# Minibinder variants against the Actinomadura DUF3291 domain-containing protein

Target sequence: MTRFVRFWKDGGGAAGDGPVHVSMNDYLVHRFRDVPRVARAGLRFRRAWPETEGALGLWLATAGDGRRQISVSVWREPADLKLFVHSPSHRQVVRDFRDAGALITTAWTAERLDRRLIWGQAVERLTGALPEARHH

Starting binder: NEEDPKGNVSEEELVALLKRMLKEAKAVGIGDDDFVKMAKEFIMLFFDLDKPDPKLEKKILKKVFKNQ

In silico complex, binder last:
Amino acid sequence: MTRFVRFWKDGGGAAGDGPVHVSMNDYLVHRFRDVPRVARAGLRFRRAWPETEGALGLWLATAGDGRRQISVSVWREPADLKLFVHSPSHRQVVRDFRDAGALITTAWTAERLDRRLIWGQAVERLTGALPEARHH
Amino acid sequence: NEEDPKGNVSEEELVALLKRMLKEAKAVGIGDDDFVKMAKEFIMLFFDLDKPDPKLEKKILKKVFKNQ
Repeated sequence: MTRFVRFWKDGGGAAGDGPVHVSMNDYLVHRFRDVPRVARAGLRFRRAWPETEGALGLWLATAGDGRRQISVSVWREPADLKLFVHSPSHRQVVRDFRDAGALITTAWTAERLDRRLIWGQAVERLTGALPEARHH
Repeated sequence: NEEDPKGNVSEEELVALLKRMLKEAKAVGIGDDDFVKMAKEFIMLFFDLDKPDPKLEKKILKKVFKNQ
């Protein structure tokens, strides 16, 4: 069973009551020695999250010995994510880390900005968790 | 920032994570000084800090290294 250590950060955007776009990066660092610099990159994005255009929220998570690094970003709409992905800071992270680990990217729509709902959806996709786990 | 099954992690869970990471650091030959640098990054992440907090670091790392 995978136990996640997770941390939420509010974005600066104003959310309506409607659907939100969610993007998940599931990154497995090849070598434990690279974990500190990957974690540092995550911290930089988290620190900048209130100023990130269209960002509503961010889960960061890790599991096991820290090599599994997960981000779940929540966006007002898909176009906001697209702008972020093409930003210089994000492109630099891609260049710095493309060979340091293996990345699986997933996206979906959540019915509303609800960090607990969204985390449950993320866990379901990461583990194939039983339906009961989604209700806790 | 209430603790619940699907909310933010507790300080206790952060300490447990850092203990698991310390075990792996020792197994791969990473010294305690290098481990502490890494742990400080996770402490800043957990507590949403913009800069290091030495008092908080001392508190958490004391728990992590307790009983090794």

All structures and effects described here were computed rather than measured, so real binding may differ.

## Glu24 to Tyr and Met38 to Glu

Together, these mutations were expected to reduce affinity sharply. Binder Glu24 had touched target Phe32 and Asp65, and Met38 had covered target Phe32, Val35 and Pro36. The variant could not be placed reliably. A charge against that hydrophobic patch was a plausible cause, although neither mutation was isolated.

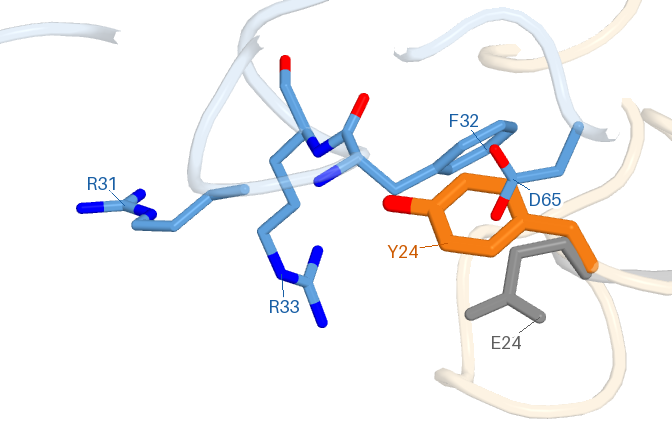
Glu24 to Tyr, laid onto the earlier pose near target Phe32 and Asp65 (old side chain gray, new orange, target blue). Here and below, any dashes link polar atoms that lie close in one sampled model; the text goes by what most predictions agree on, which may be fewer bonds.

## Leu17 to Lys

The predicted effect of Leu17 to Lys was strongly negative. Leucine, in the binder's first helix, had rested against target Val5 and Thr62. Lysine left no dependable binding geometry, probably because burying a charge there was costly.

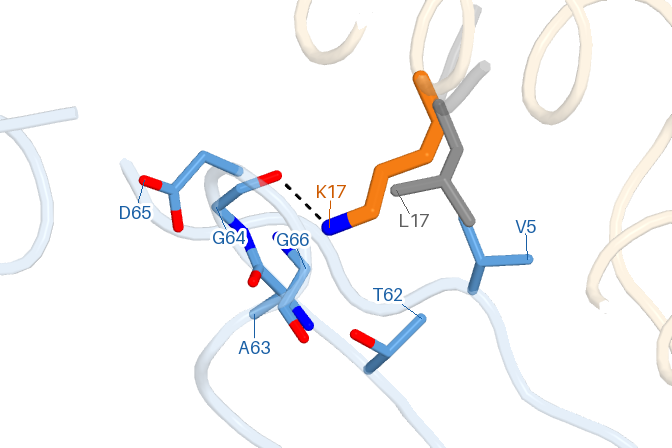
Leu17 to Lys near target Val5 and Thr62.

## Asn8 to Trp and Glu24 to Leu

This pair was expected to reduce affinity. In the binder's N-terminal loop, position 8 exchanged a hydrogen bond to the backbone of target Trp8 for contact with target Arg115. Leu24 still touched target Phe32 and Asp65, making the lost bond a reasonable but unproven suspect.

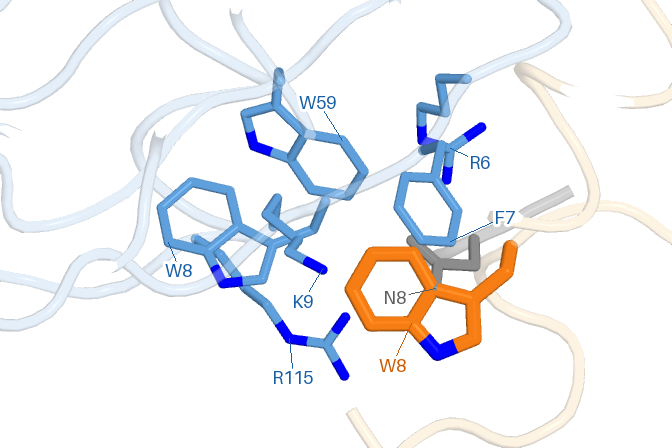
Asn8 to Trp near target Trp8 and Arg115.

## Arg20 to Pro and Glu41 to Lys

A large negative effect was predicted for this combination. Binder Arg20 had hydrogen-bonded to the backbone of target Gly64, and Glu41 had formed a salt bridge with target Arg40. The variant's placement was uncertain. Proline could have disrupted the first helix, lysine could have repelled the target arginine, or both.

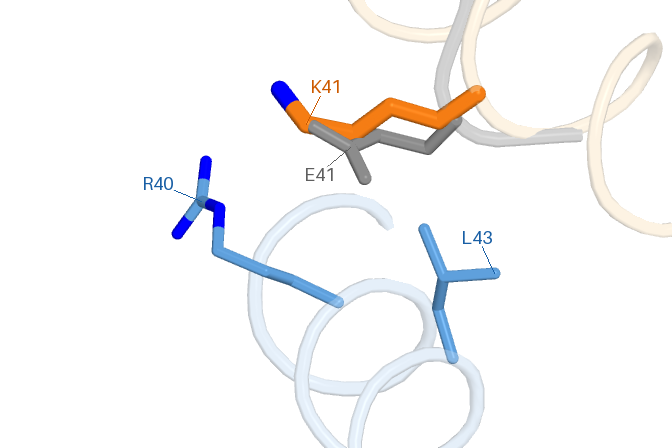
Glu41 to Lys near target Arg40 and Leu43.

## Glu24 to Gln

Glu24 to Gln was expected to enhance affinity, and it became the baseline. Glutamine kept the contacts with target Phe32 and Asp65 without putting a negative charge beside that aspartate, which probably relieved repulsion. Elsewhere, binder Phe42 reached target Thr62 and binder Phe46 reached target Val5 and Arg6, while Met38 left target Val35.

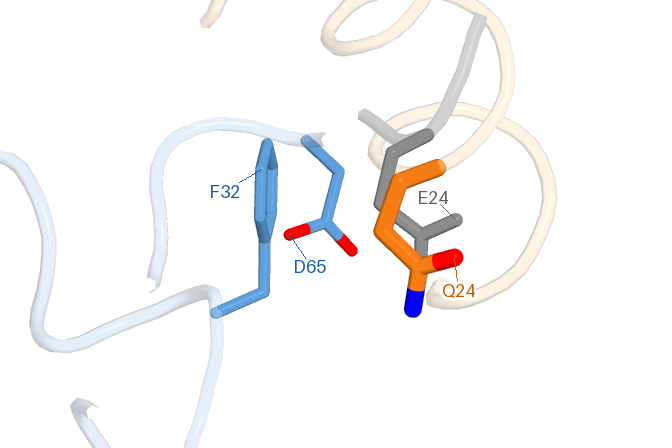
Glu24 to Gln beside target Phe32 and Asp65.

## Lys6 to Trp and Leu45 to Tyr

Against the new baseline, the predicted effect was negative. Binder Lys6 had only grazed the target, whereas tryptophan lay against target Arg116, Trp119, Gly120 and Val123. Tyr45 stayed on target Leu43 but traded packing against target Arg46 for a backbone hydrogen bond. Binder Phe42 and Phe46 lost contacts, so the larger ring may have unsettled the second helix, though either mutation could have been responsible.

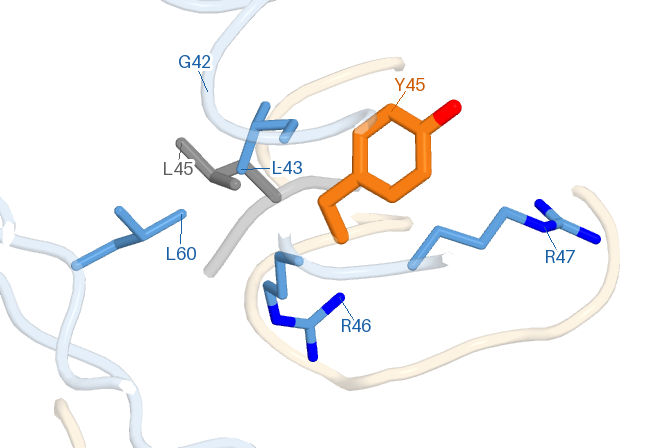
Leu45 to Tyr near target Leu43 and Arg46.

## Glu41 to Ile

Glu41 to Ile was expected to enhance affinity greatly and was carried forward. This second-helix position gave up its salt bridge to target Arg40 and instead nestled among target Pro36, Ala39, Arg40 and Leu43. That helical face was largely nonpolar, so a branched hydrocarbon probably suited it better than a carboxylate.

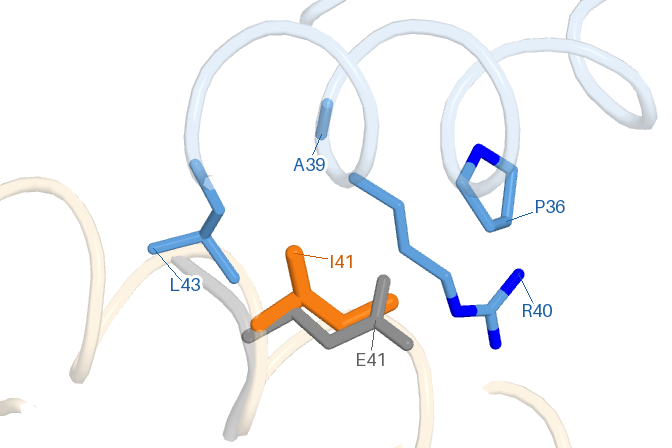
Glu41 to Ile among target Pro36, Ala39, Arg40 and Leu43.

## Asp33 to Lys

Predicted affinity was essentially unchanged by Asp33 to Lys, and the baseline stayed. Neither residue made steady contact with the target from this spot in the second helix, which likely explained why reversing the charge mattered little.

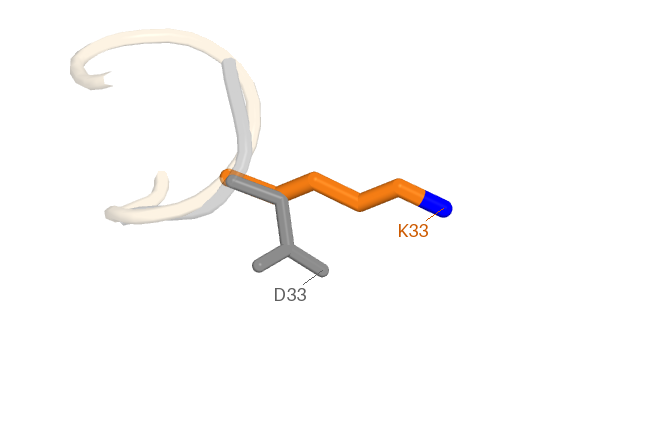
Asp33 to Lys, with no target residue close enough to draw.

## Gly7 to Trp

Gly7 to Trp had a neutral predicted effect and was not kept. The backbone hydrogen bond to target Arg6 survived, and the ring reached target Arg116 and Trp119. Possibly offsetting this, binder Phe42 lost target Thr62 and binder Phe46 lost target Phe7.

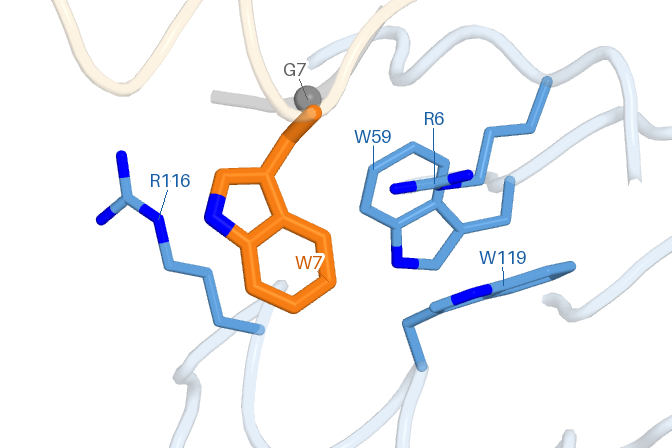
Gly7 to Trp near target Arg6, Arg116 and Trp119.

## Lys6 to Asp

No real change in affinity was expected from Lys6 to Asp, so lysine stayed. Its backbone hydrogen bond to target Arg115 gave way to glancing contact with target Trp59 and Arg115, suggesting that the bond contributed little.

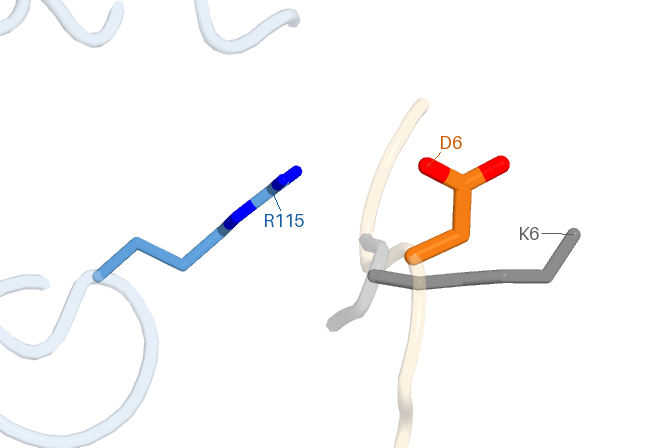
Lys6 to Asp beside target Arg115.

## Met44 to Pro

Met44 to Pro was expected to reduce affinity. The backbone hydrogen bond to target Arg46 remained and binder Asp4 gained one to target Arg116, but methionine's contact with target Leu43 disappeared. Proline probably lacked the reach and may also have strained the second helix.

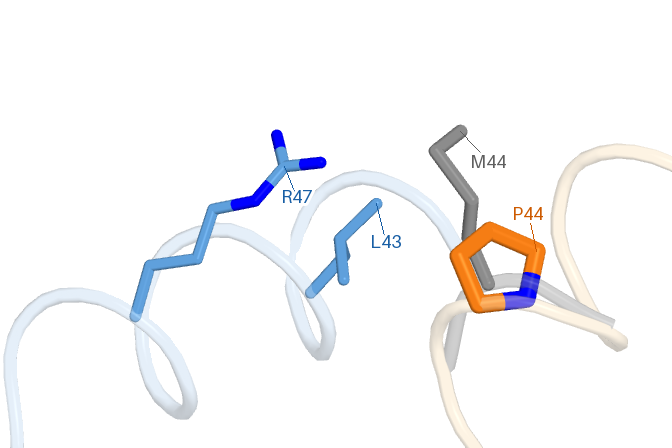
Met44 to Pro near target Leu43 and Arg47.

## Ala25 to Val and Ile30 to Tyr

The predicted effect of these two mutations was strongly negative. Both binder positions had touched target Phe32. Val25 still did, but Tyr30 kept only target Arg33, now with a hydrogen bond. Binder Met21 also lost target Phe32 and Gly66. Despite gains further along the interface, the extra bulk may have crowded the cluster around the target's ring.

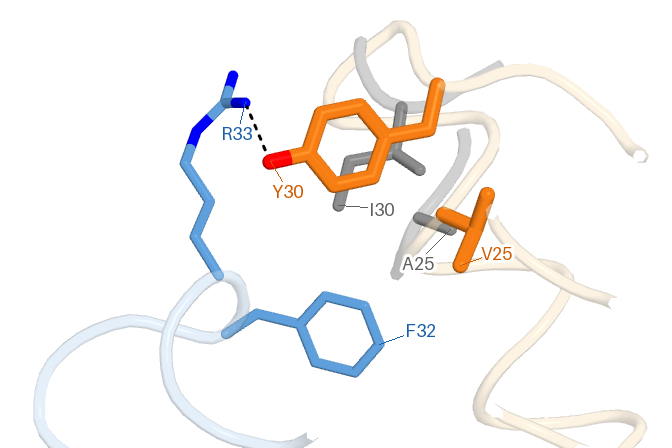
Ala25 to Val and Ile30 to Tyr beside target Phe32 and Arg33.

## Val9 to Ser and Asp33 to Lys

This variant had a positive predicted effect, and both mutations entered the baseline. Ser9 preserved valine's contact with target Val5 and its backbone pairing with target Arg6, while adding hydrogen bonds to the backbone of target Phe4 and Arg6. Lys33 still had no steady partner and had been neutral alone, so the gain probably came from the serine hydroxyl securing the loop along the target strand.

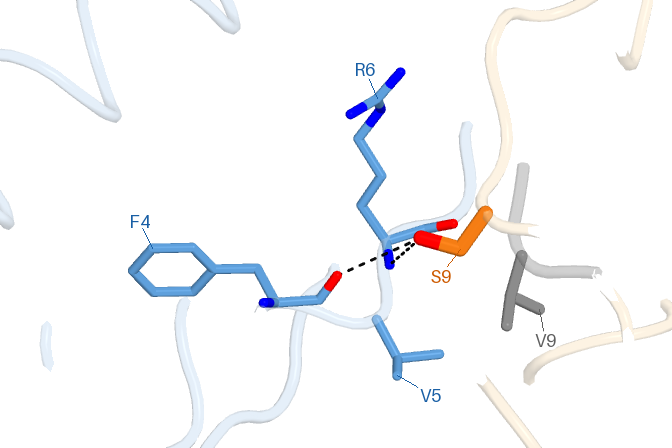
Val9 to Ser alongside target Phe4, Val5 and Arg6.

## Asp48 to Tyr

Asp48 to Tyr was expected to reduce affinity. From the loop after the second helix, aspartate had formed salt bridges with target Lys9 and Arg46. Tyrosine touched both, plus target Phe7 and Trp8, but broader contact apparently could not replace the charge pairing.

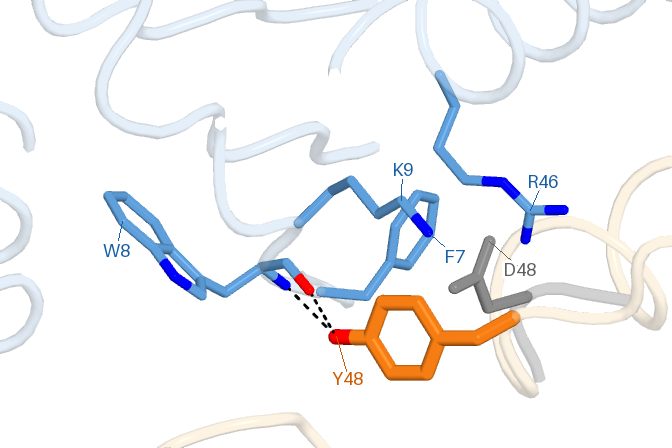
Asp48 to Tyr near target Phe7, Trp8, Lys9 and Arg46.

## Gly7 to Trp and Met38 to Tyr

Affinity was expected to stay about the same, and neither mutation was kept. Trp7 retained the backbone hydrogen bond and added packing against target Arg6, Trp59, Arg116 and Trp119. Tyr38 covered target Phe32 and Pro36, as methionine had. Extra contact from position 7 again brought no evident benefit.

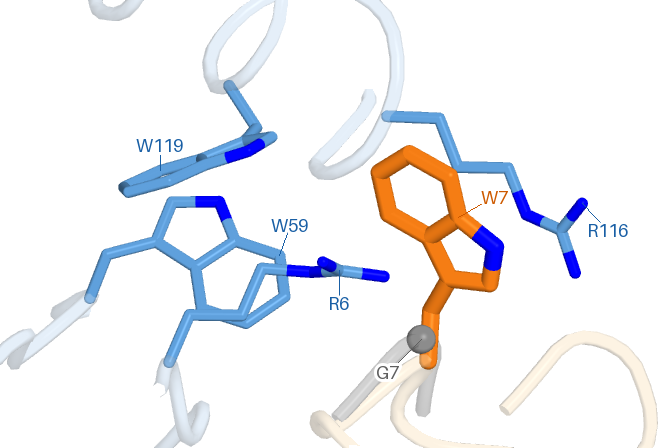
Gly7 to Trp among target Arg6, Trp59, Arg116 and Trp119.

## Phe42 to Ser

The predicted effect of Phe42 to Ser was neutral, leaving the baseline as it was. Phenylalanine had lain against target Val35, Ala39 and Thr62, whereas serine made no lasting contact. The contacts did not explain why this loss was tolerated.

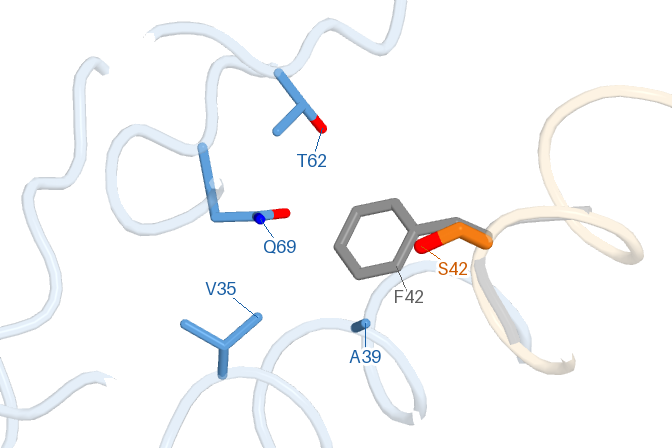
Phe42 to Ser near target Val35, Ala39 and Thr62.

## Met21 to Asn and Met38 to Phe

These mutations were expected to reduce affinity greatly. Binder Met21 had touched target Phe32, Asp65 and Gly66, while asparagine kept the ring contact and hydrogen-bonded to the glycine backbone. Position 38 held target Pro36 but shifted from target Phe32 to Val35. Poorer hydrophobic cover of target Phe32 was a plausible cause, with neither mutation isolated.

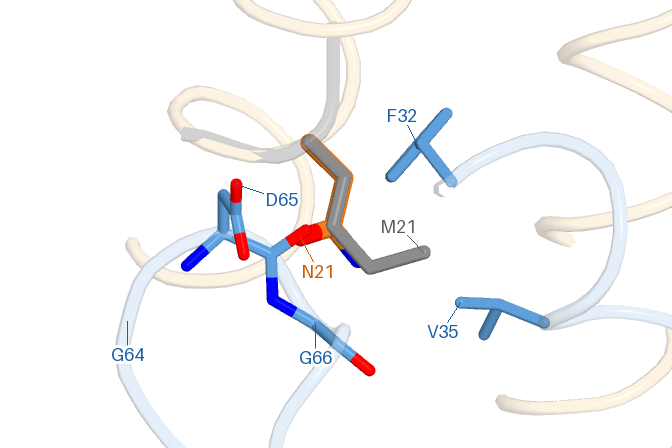
Met21 to Asn near target Phe32, Asp65 and Gly66.

## Phe42 to Tyr

Phe42 to Tyr left predicted affinity about level and was not adopted. The ring stayed against target Ala39 and Thr62, lost target Val35, and gained hydrogen bonds to target Thr62 and Gln69. Those bonds may only have repaid the cost of taking the hydroxyl out of water.

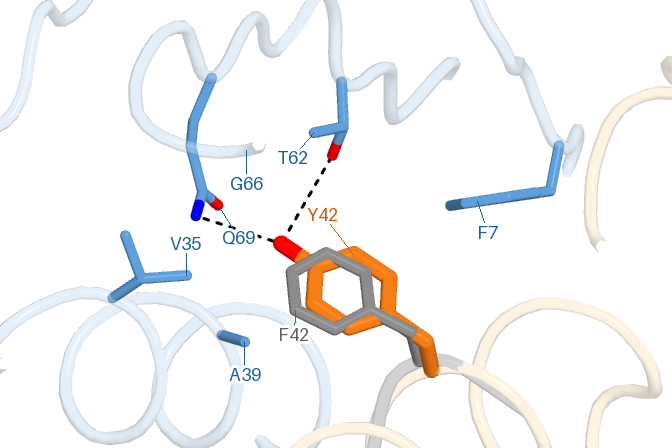
Phe42 to Tyr near target Ala39, Thr62 and Gln69.

## Val9 to Ser, Glu24 to Gln, Asp33 to Lys and Glu41 to Ile combined

The best design carried these four mutations. Its interface was modelled with confidence, and its predicted affinity was far above that of the starting binder.

Final sequence: NEEDPKGNSSEEELVALLKRMLKQAKAVGIGDKDFVKMAKIFIMLFFDLDKPDPKLEKKILKKVFKNQ

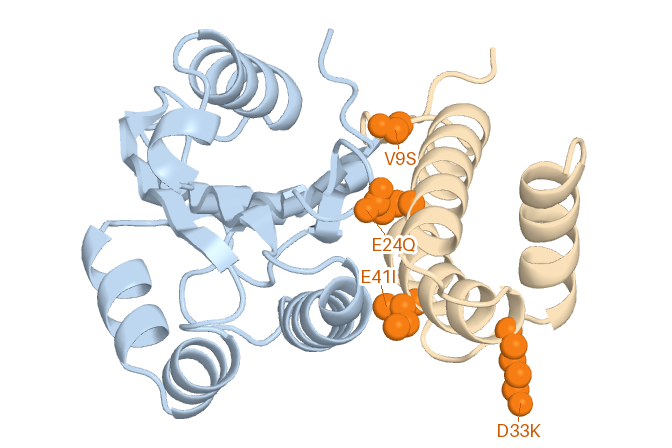
The final complex, with the target pale blue, the binder pale orange and the changed side chains as orange spheres.

## What the predictions favored

The predictions most clearly favored hydrophobic Ile41 against the target helix spanning Pro36 to Leu43. They also favored uncharged Gln24 beside target Asp65, a small hydroxyl at binder position 9 along the target strand, and acidic Asp48 between target Lys9 and Arg46. Nonpolar Leu17 and Met44 were worth keeping on the binder. Paired mutations suggested, less firmly, retaining binder Asn8 and Leu45, along with binder Met21, Ala25, Ile30 and Met38 around target Phe32.

Binder positions 6, 7, 33 and 42 tolerated the single mutations tried, with no predicted gain. The changes to avoid appeared to be charges on hydrophobic patches, like charges side by side, prolines in the helices, added bulk at binder positions 25 and 30 together, and trading the Asp48 salt bridges for aromatic contact.